Student: The target is an ArsR family transcriptional regulator from Ignisphaera, with this sequence: MTILQKYALSIPEHIRKKIDVLGRPCIWSIVAHLNSLDDKTINITSLITKLNSNYNHTIKCVELMKSLDMVQEVRVGRVRLIKLNVDNEFVKAIIDILGL

The starting nanobody, numbered sequentially like the target, is: QVQLVESGGGSVQAGGSLRLSCVASGDTSSISAVGWFRQAPGKEREGVAALARRFDLKYYADSVKGRFTVSLDNAKNTVYLQMNSLKPEDTALYYCAADLKKSSGTVYFDDLDYWGQGTQVTVSA

Backbone model:
């Protein structure tokens, strides 16, 4: 086992997951933008436009946020609404760090 | 299992207001979302308003936005649809429907598990 392999294995998985989440700029941008909205809700097409991003990148980020309970999605026909979970630990930390 | 009973329908002149109620019974703690739907004769059923219980996420169809308000009274297990500024085109049989808790971060309002019998709303010119 190399020194690099040893250090990689010494970081517990639950900590590495947090690092991965907090290291994704898209998550910070989505939290900041949703938090700025009165109802904390946006349709996904508008979110992609506001982030000046592409569909695949934004969806990947949203799916990760859904799996971490940071947002909830509601689908009504072709409409996809995304709402921020302000009680989520990552969301609260990001809002606090950004001074929002 | 969940049972849903709508009430509050009736006849009203254009410009009037009605409040529909949807009372849930049975395993109501499992309800994750409730939607209001309507169907006029000869037309397809359409979603009118919806409320995802978690995060209080609300949806309104464009045709009713600003006129209708969905709300939940947890103590009474009742979902309301406040309908203001009613128009003749709002005439329809109104249903409530509910979805039960799921593990996913997505609520789908196109395929709800439980449906009420409906309550008639008639708006005369």
């Amino acid at each position: 086992m190399t020194i690099l392999q040893k250090y990689a294995l010494s970081i517990p998985e639950h900590i590495r997951k947090k690092i991965d989440v907090l290291g994704r700029p898209c998550i910070w941008s989505i939290v900041a933008h949703l938090n700025s909205l009165d109802d904390k809700t946006i349709n996904i097409t508008s979110l992609i436009t506001k982030l000046n991003s592409n569909y695949n990148h934004t969806i990947k980020c949203v799916e990760l946020m859904k799996s971490l309970d940071m947002v909830q999605e509601v689908r009504v026909g072709r409409v996809r609404l995304i709402k921020l979970n302000v009680d989520n630990e990552f969301v609260k930390a990001i809002i606090d760090i950004l001074g929002l | 299992q969940v049972q849903l009973v709508e009430s509050g329908g009736g006849s009203v002149q254009a410009g009037g207001s009605l409040r529909l109620s949807c009372v849930a019974s049975g395993d109501t703690s499992s309800i994750s979302a409730v939607g209001w739907f309507r169907q006029a004769p000869g037309k397809e059923r359409e979603g009118v308003a919806a409320l995802a219980r978690r995060f209080d996420l609300k949806y309104y169809a464009d045709s009713v936005k600003g006129r209708f308000t969905v709300s939940l009274d947890n103590a009474k297990n009742t979902v309301y649809l406040q309908m203001n500024s009613l128009k003749p085109e709002d005439t329809a049989l109104y249903y409530c429907a509910a979805d039960l808790k799921k593990s996913s971060g997505t609520v789908y309002f196109d395929d709800l598990d439980y449906w009420g019998q409906g309550t008639q709303v008639t708006v005369s010119a």

Tutor: All structures and effects on binding here are a prediction model's presumably reasonable guesses, not measurements.

Student: The first step combines Phe55Tyr in CDR2 with Thr106Arg in CDR3. Phe55 rests against the target's Val71, Gln72, Lys83 and Asn85, while Thr106 hydrogen-bonds to its Lys66 and Glu73. Does the pair help, hurt or do neither?

Tutor: It hurts predicted binding, so the start remains the incumbent. The variant cannot be placed reliably. The added hydroxyl may fit poorly, or arginine may be repelled by the target's Lys66 and Arg75, but neither substitution can be singled out.

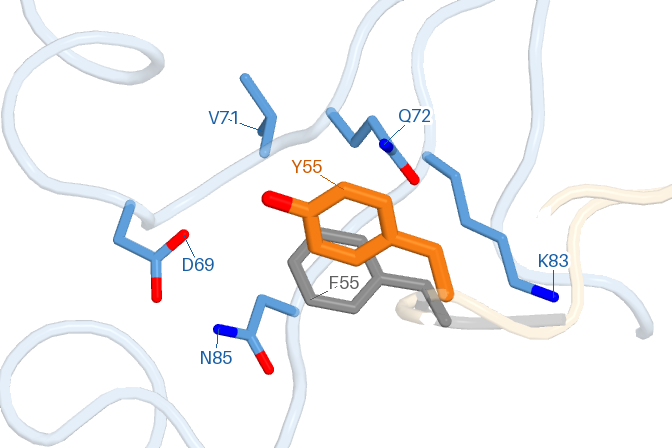
Phe55Tyr laid onto the earlier pose, with the old side chain gray, the new one orange, and target Asp69, Val71, Gln72, Lys83 and Asn85 blue. Here and below, any dashes link polar atoms that lie close in one sampled model; the description keeps to bonds found in a majority of the models.

Student: Tyr108 in CDR3 lies against the target's Arg75. Does binding survive Tyr108Gln intact?

Tutor: Yes, it is predicted to be about the same, and the incumbent stays. Glutamine's contacts are uncertain because the pose is unreliable, but the aromatic ring seems dispensable.

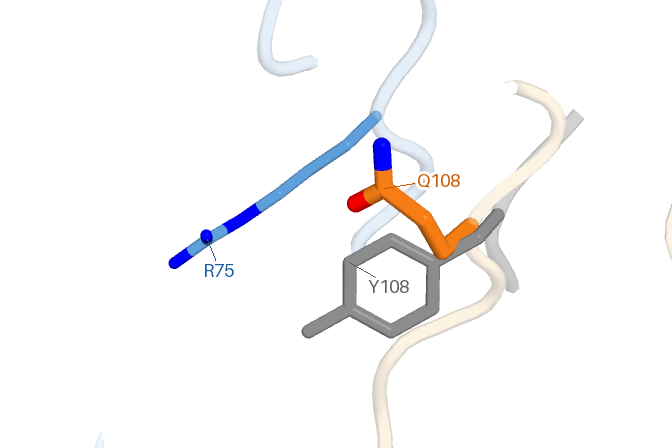
Tyr108Gln beside target Arg75.

Student: Arg54 in CDR2 forms a salt bridge with the target's Asp69. Is Arg54His a stronger or weaker binder than the incumbent?

Tutor: Weaker, by prediction, so arginine stays. No dependable pose emerges, but histidine is shorter and mostly uncharged, so it probably cannot replace the salt bridge.

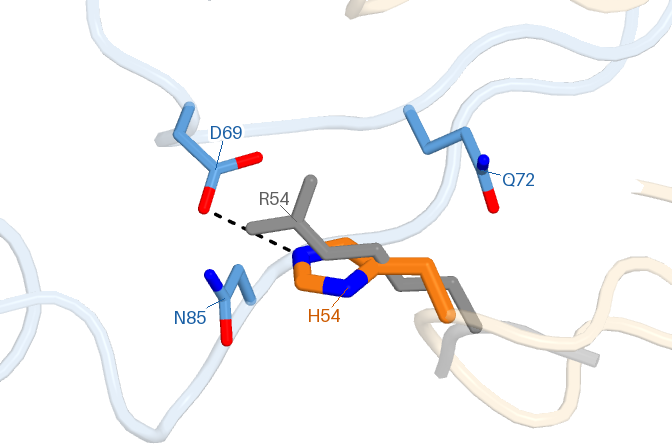
Arg54His with target Asp69, Gln72 and Asn85.

Student: How does Ala33Gly with Gly105Thr rate? Ala33 in CDR1 has no consistent target contact, and Gly105 in CDR3 hydrogen-bonds to target Glu73, backbone to backbone.

Tutor: The pair helps predicted binding and becomes the incumbent. Thr105 keeps the backbone bond and adds contact with target Lys66, while Gly33 makes no lasting contact. This step alone cannot separate their effects.

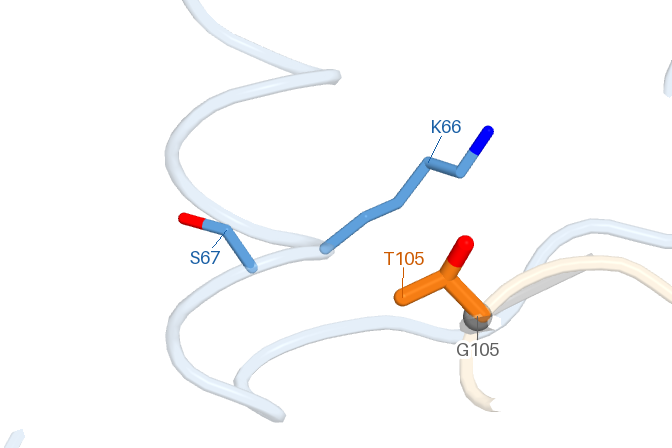
Gly105Thr with target Lys66 and Ser67.

Student: Thr105Gly removes the side chain touching target Lys66 while keeping the binder's Gly33. Does binding survive intact?

Tutor: Yes, the prediction is about level, and the incumbent keeps Thr105. Glycine still bonds to the backbone of target Glu73. This suggests that the earlier gain owes more to Gly33, perhaps through loop shape, since its contacts offer no explanation.

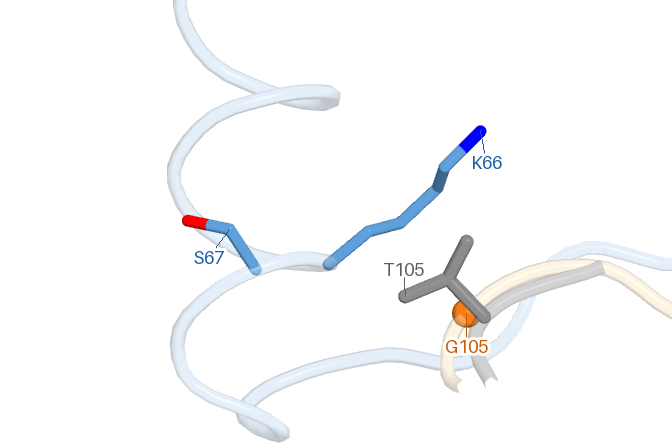
Thr105Gly with target Lys66 and Ser67.

Student: Phe55Asn removes the ring lying against target Val71, Gln72, Lys83 and Asn85. Is that variant stronger or weaker?

Tutor: Stronger in the prediction, and it is carried forward. Asn55 gives up Val71 but keeps the other neighbors and its own backbone's bond to Lys83, adding hydrogen bonds to the target's Asn85 and Lys83 backbone. The binder's Arg54 gains contact with target Asn85 and a salt bridge to Asp87, and binder Leu57 reaches target Ile82. A small amide that both donates and accepts hydrogen bonds probably suits this largely polar patch better than a ring does.

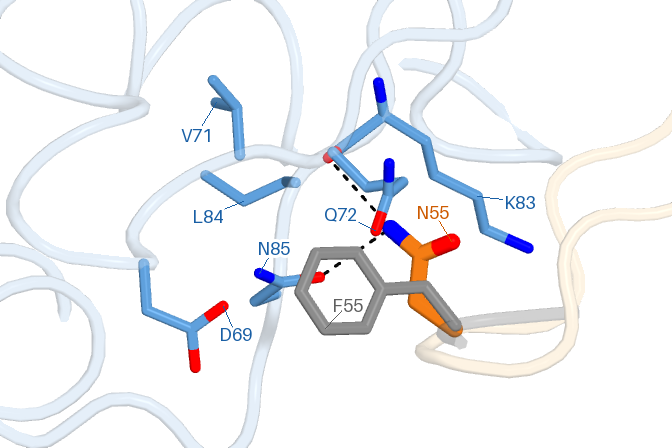
Phe55Asn among target Asp69, Val71, Gln72, Lys83, Leu84 and Asn85.

Student: Tyr59 in CDR2 covers the target's Val76, Val79 and Leu81, and binder Tyr108 still meets target Arg75. Is Tyr59Trp with Tyr108Phe helpful, harmful or neutral?

Tutor: Neutral, as modelled, so neither is kept. Trp59 touches target Val76 and Leu81 but not Val79, and Phe108 stays against target Arg75. Unless their effects cancel, neither the larger ring nor the lost hydroxyl seems to matter much.

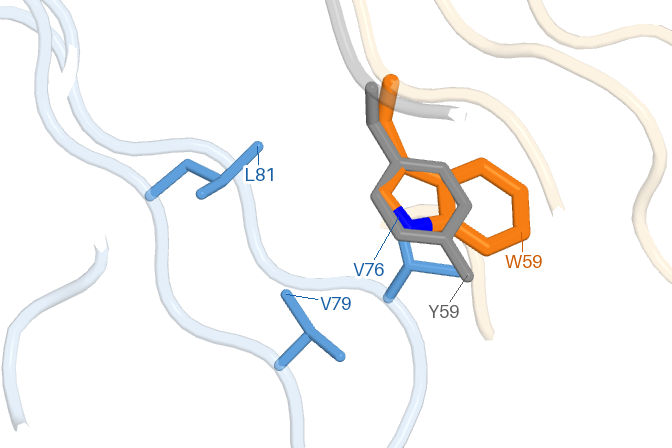
Tyr59Trp with target Val76, Val79 and Leu81.

Student: Tyr108Gly removes the side chain against target Arg75 altogether. Does binding survive that?

Tutor: Yes, and it is predicted to improve, giving a new incumbent. Gly108 only grazes Arg75. In CDR2, Ala52 gains contact with target Gln72, and Leu57 with target Glu73. In CDR3, Thr106 loses its hydrogen bond to target Glu73, and Phe109 loses its contact with target Val74 and its backbone bond to Arg75. Since glutamine gives no such gain here, glycine's backbone freedom may be what lets the loops settle differently.

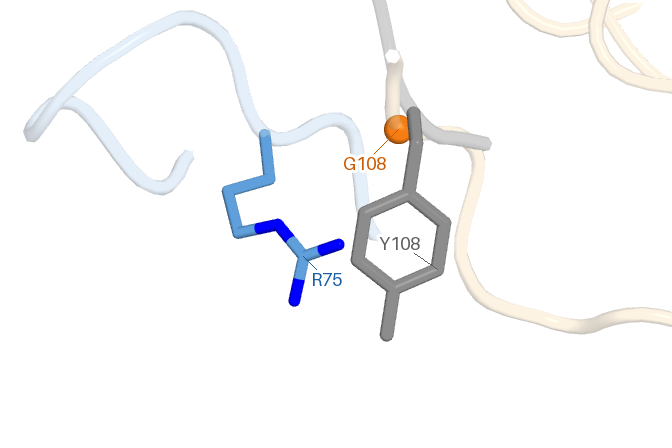
Tyr108Gly beside target Arg75.

Student: Ser104 in CDR3 just brushes the target's Gln72. Is Ser104Arg stronger or weaker than the incumbent?

Tutor: It is predicted to be weaker and is dropped. Arg104 makes similarly faint contact with Gln72, while the binder's Asn55 loses its packing against target Lys83 and its bond to that residue's backbone. The long, charged side chain may disturb CDR2's seating without gaining a partner.

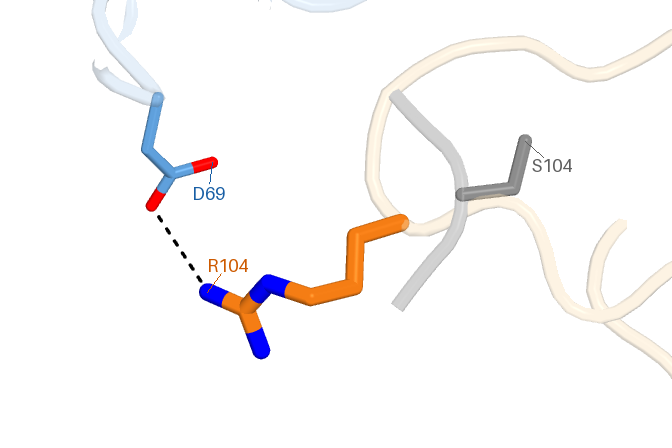
Ser104Arg with target Asp69.

Student: Phe109 in CDR3 now only skims target Arg75 and Val76. How does Phe109Val rate?

Tutor: It hurts predicted binding badly, so phenylalanine stays. There is no trustworthy pose, and such light contacts do not explain the loss. The ring might support CDR3's shape in a way that a small, branched valine cannot.

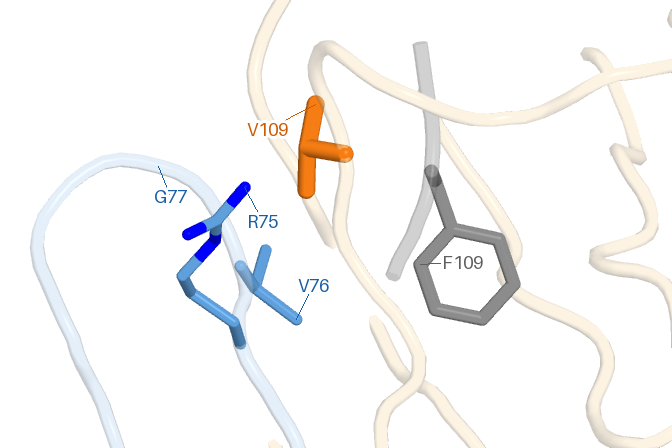
Phe109Val with target Arg75, Val76 and Gly77.

Student: Does binding survive Ser104Arg and Phe109Val together? The serine lightly touches target Gln72, and the phenylalanine target Arg75 and Val76.

Tutor: No, it weakens greatly in the prediction, and the incumbent stands. The pose is again uncertain. Each substitution is unfavorable alone, and there is no sign that either rescues the other.

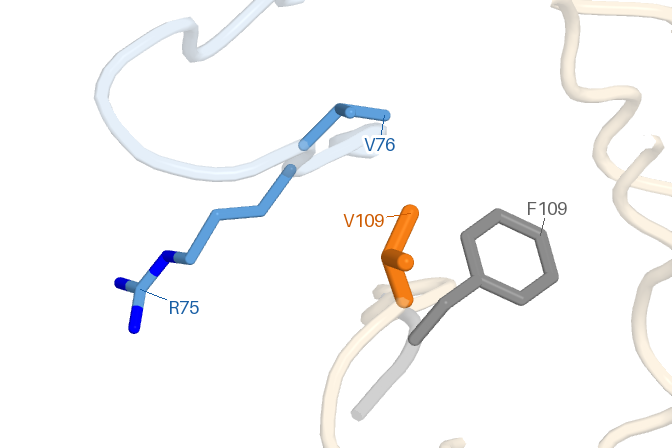
Phe109Val in the double variant, with target Arg75 and Val76.

Student: Leu100 in CDR3 has no persistent contact with the target. Is Leu100Thr stronger or weaker?

Tutor: Far weaker, as computed, so leucine is retained. Thr100 has no lasting contact either. The binder's Phe109 regains its backbone bond to target Arg75, but target Gln72 loses both its contact with binder Leu57 and its hydrogen bond to the backbone of binder Thr105. Leucine's hydrophobic bulk may brace the loop from within, which would account for effects at a distance.

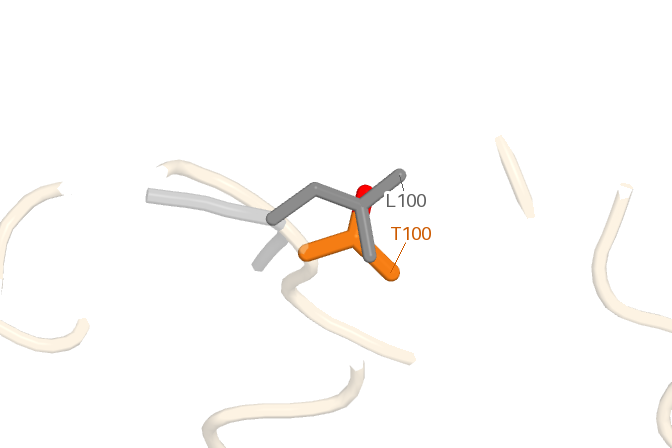
Leu100Thr, with no target residue close enough to draw.

Student: How does Ser103Asp with Ser104Arg rate? In CDR3, Ser103 has no regular target contact, and Ser104 just reaches target Gln72.

Tutor: The pair helps predicted binding, and both are carried forward. Arg104 hydrogen-bonds through its backbone to target Gln72, while Asp103 finds no stable partner on the target. Because Ser104Arg alone is unfavorable on the same incumbent, Asp103 makes the difference, perhaps by balancing the charge or shaping the turn. Whether it needs the arginine is unknown.

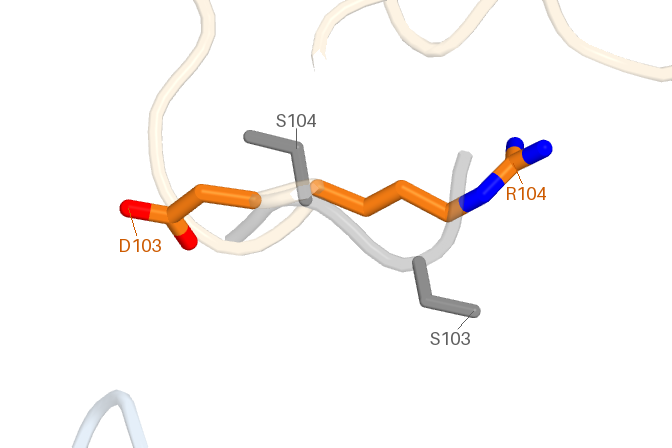
Ser103Asp and Ser104Arg, with no target residue near enough to show.

Student: On this incumbent, Phe109 still makes only glancing contact with target Arg75 and Val76. Does binding survive Phe109Val here?

Tutor: No, predicted binding again falls steeply, and Phe109 is kept. The variant has no reliable placement. The ring's apparent structural role persists despite the changes nearby in CDR3.

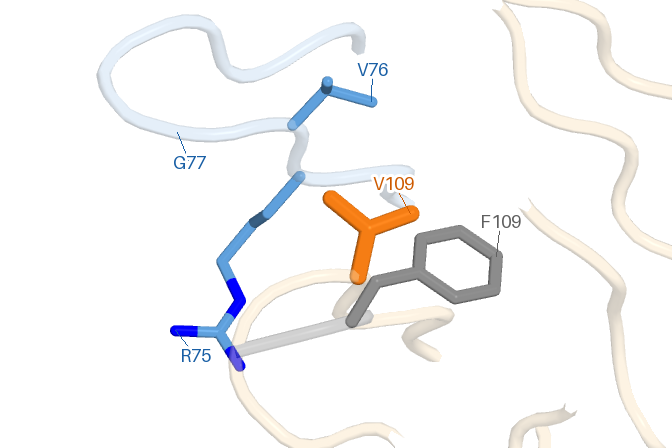
Phe109Val alongside target Arg75, Val76 and Gly77.

Student: Arg53 in CDR2 makes no sustained target contact. Is Arg53Lys stronger or weaker?

Tutor: Neither: it is predicted to be about on par, so the incumbent stays. Lys53 also lacks a regular target partner, and exchanging one long, positive side chain for another probably changes little there.

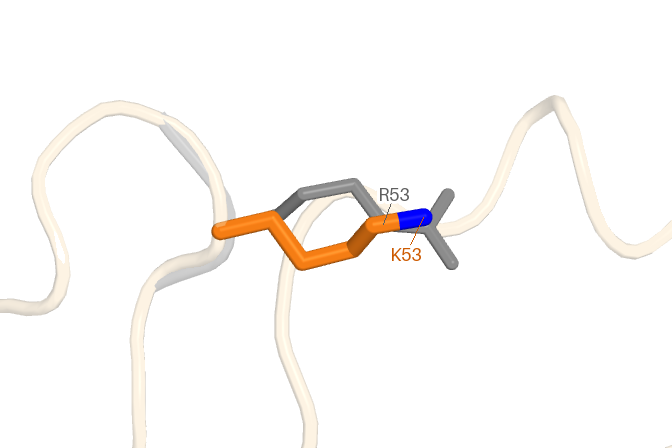
Arg53Lys, with no target residue within drawing range.

Student: Gly108 hardly meets target Arg75, and Gly108Tyr restores the starting residue. Does that help, hurt or do neither?

Tutor: It hurts predicted binding greatly, so glycine stays. Tyr108 lies against Arg75 again, binder Phe109 recovers target Val74 and its backbone bond to Arg75, and binder Asp110 bonds to the backbone of target Gly77. The binder's Leu57 loses target Glu73. Those contacts alone do not explain the drop, but tyrosine may hold this end of CDR3 against the target at the expense of the overall fit.

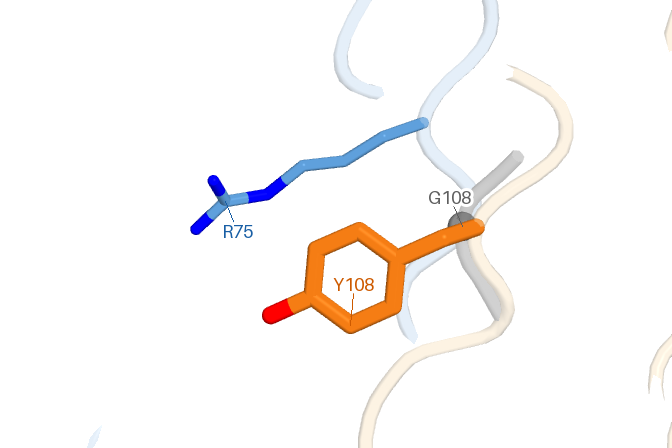
Gly108Tyr beside target Arg75.

Student: Which design comes out best overall?

Tutor: The one carrying Ala33Gly, Phe55Asn, Ser103Asp, Ser104Arg, Gly105Thr and Tyr108Gly. It is predicted to bind far better than the start, with a confidently modelled interface. Its sequence is: QVQLVESGGGSVQAGGSLRLSCVASGDTSSISGVGWFRQAPGKEREGVAALARRNDLKYYADSVKGRFTVSLDNAKNTVYLQMNSLKPEDTALYYCAADLKKDRTTVGFDDLDYWGQGTQVTVSA

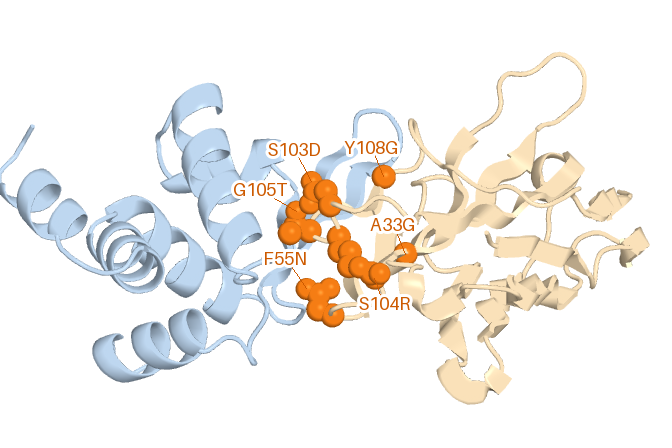
The final complex, with the target pale blue, the binder pale orange and the side chains that differ from the start as orange spheres.

Student: What does this target want from a binder?

Tutor: In CDR2, the predictions favor a long, positive Arg54 for the target's Asp69 and Asp87, and a small, polar Asn55 for its Lys83 backbone and Asn85. The binder's hydrophobic Leu57 and aromatic Tyr59 cover the target's strands around Val74, Val76, Val79, Leu81 and Ile82.

In CDR3, much of the modelled grip comes from the backbone: positions 104, 105 and 107 hydrogen-bond along the target's Gln72, Glu73 and Arg75, while the binder's small, polar Thr106 bonds to target Lys66.

Elsewhere in the binder, the predictions favor glycine at 108 and probably at 33, along with bulky, hydrophobic Leu100 and Phe109, although all four touch the target little or not at all. They argue against histidine at 54, threonine at 100, valine at 109, a return to tyrosine at 108, and Arg104 without Asp103.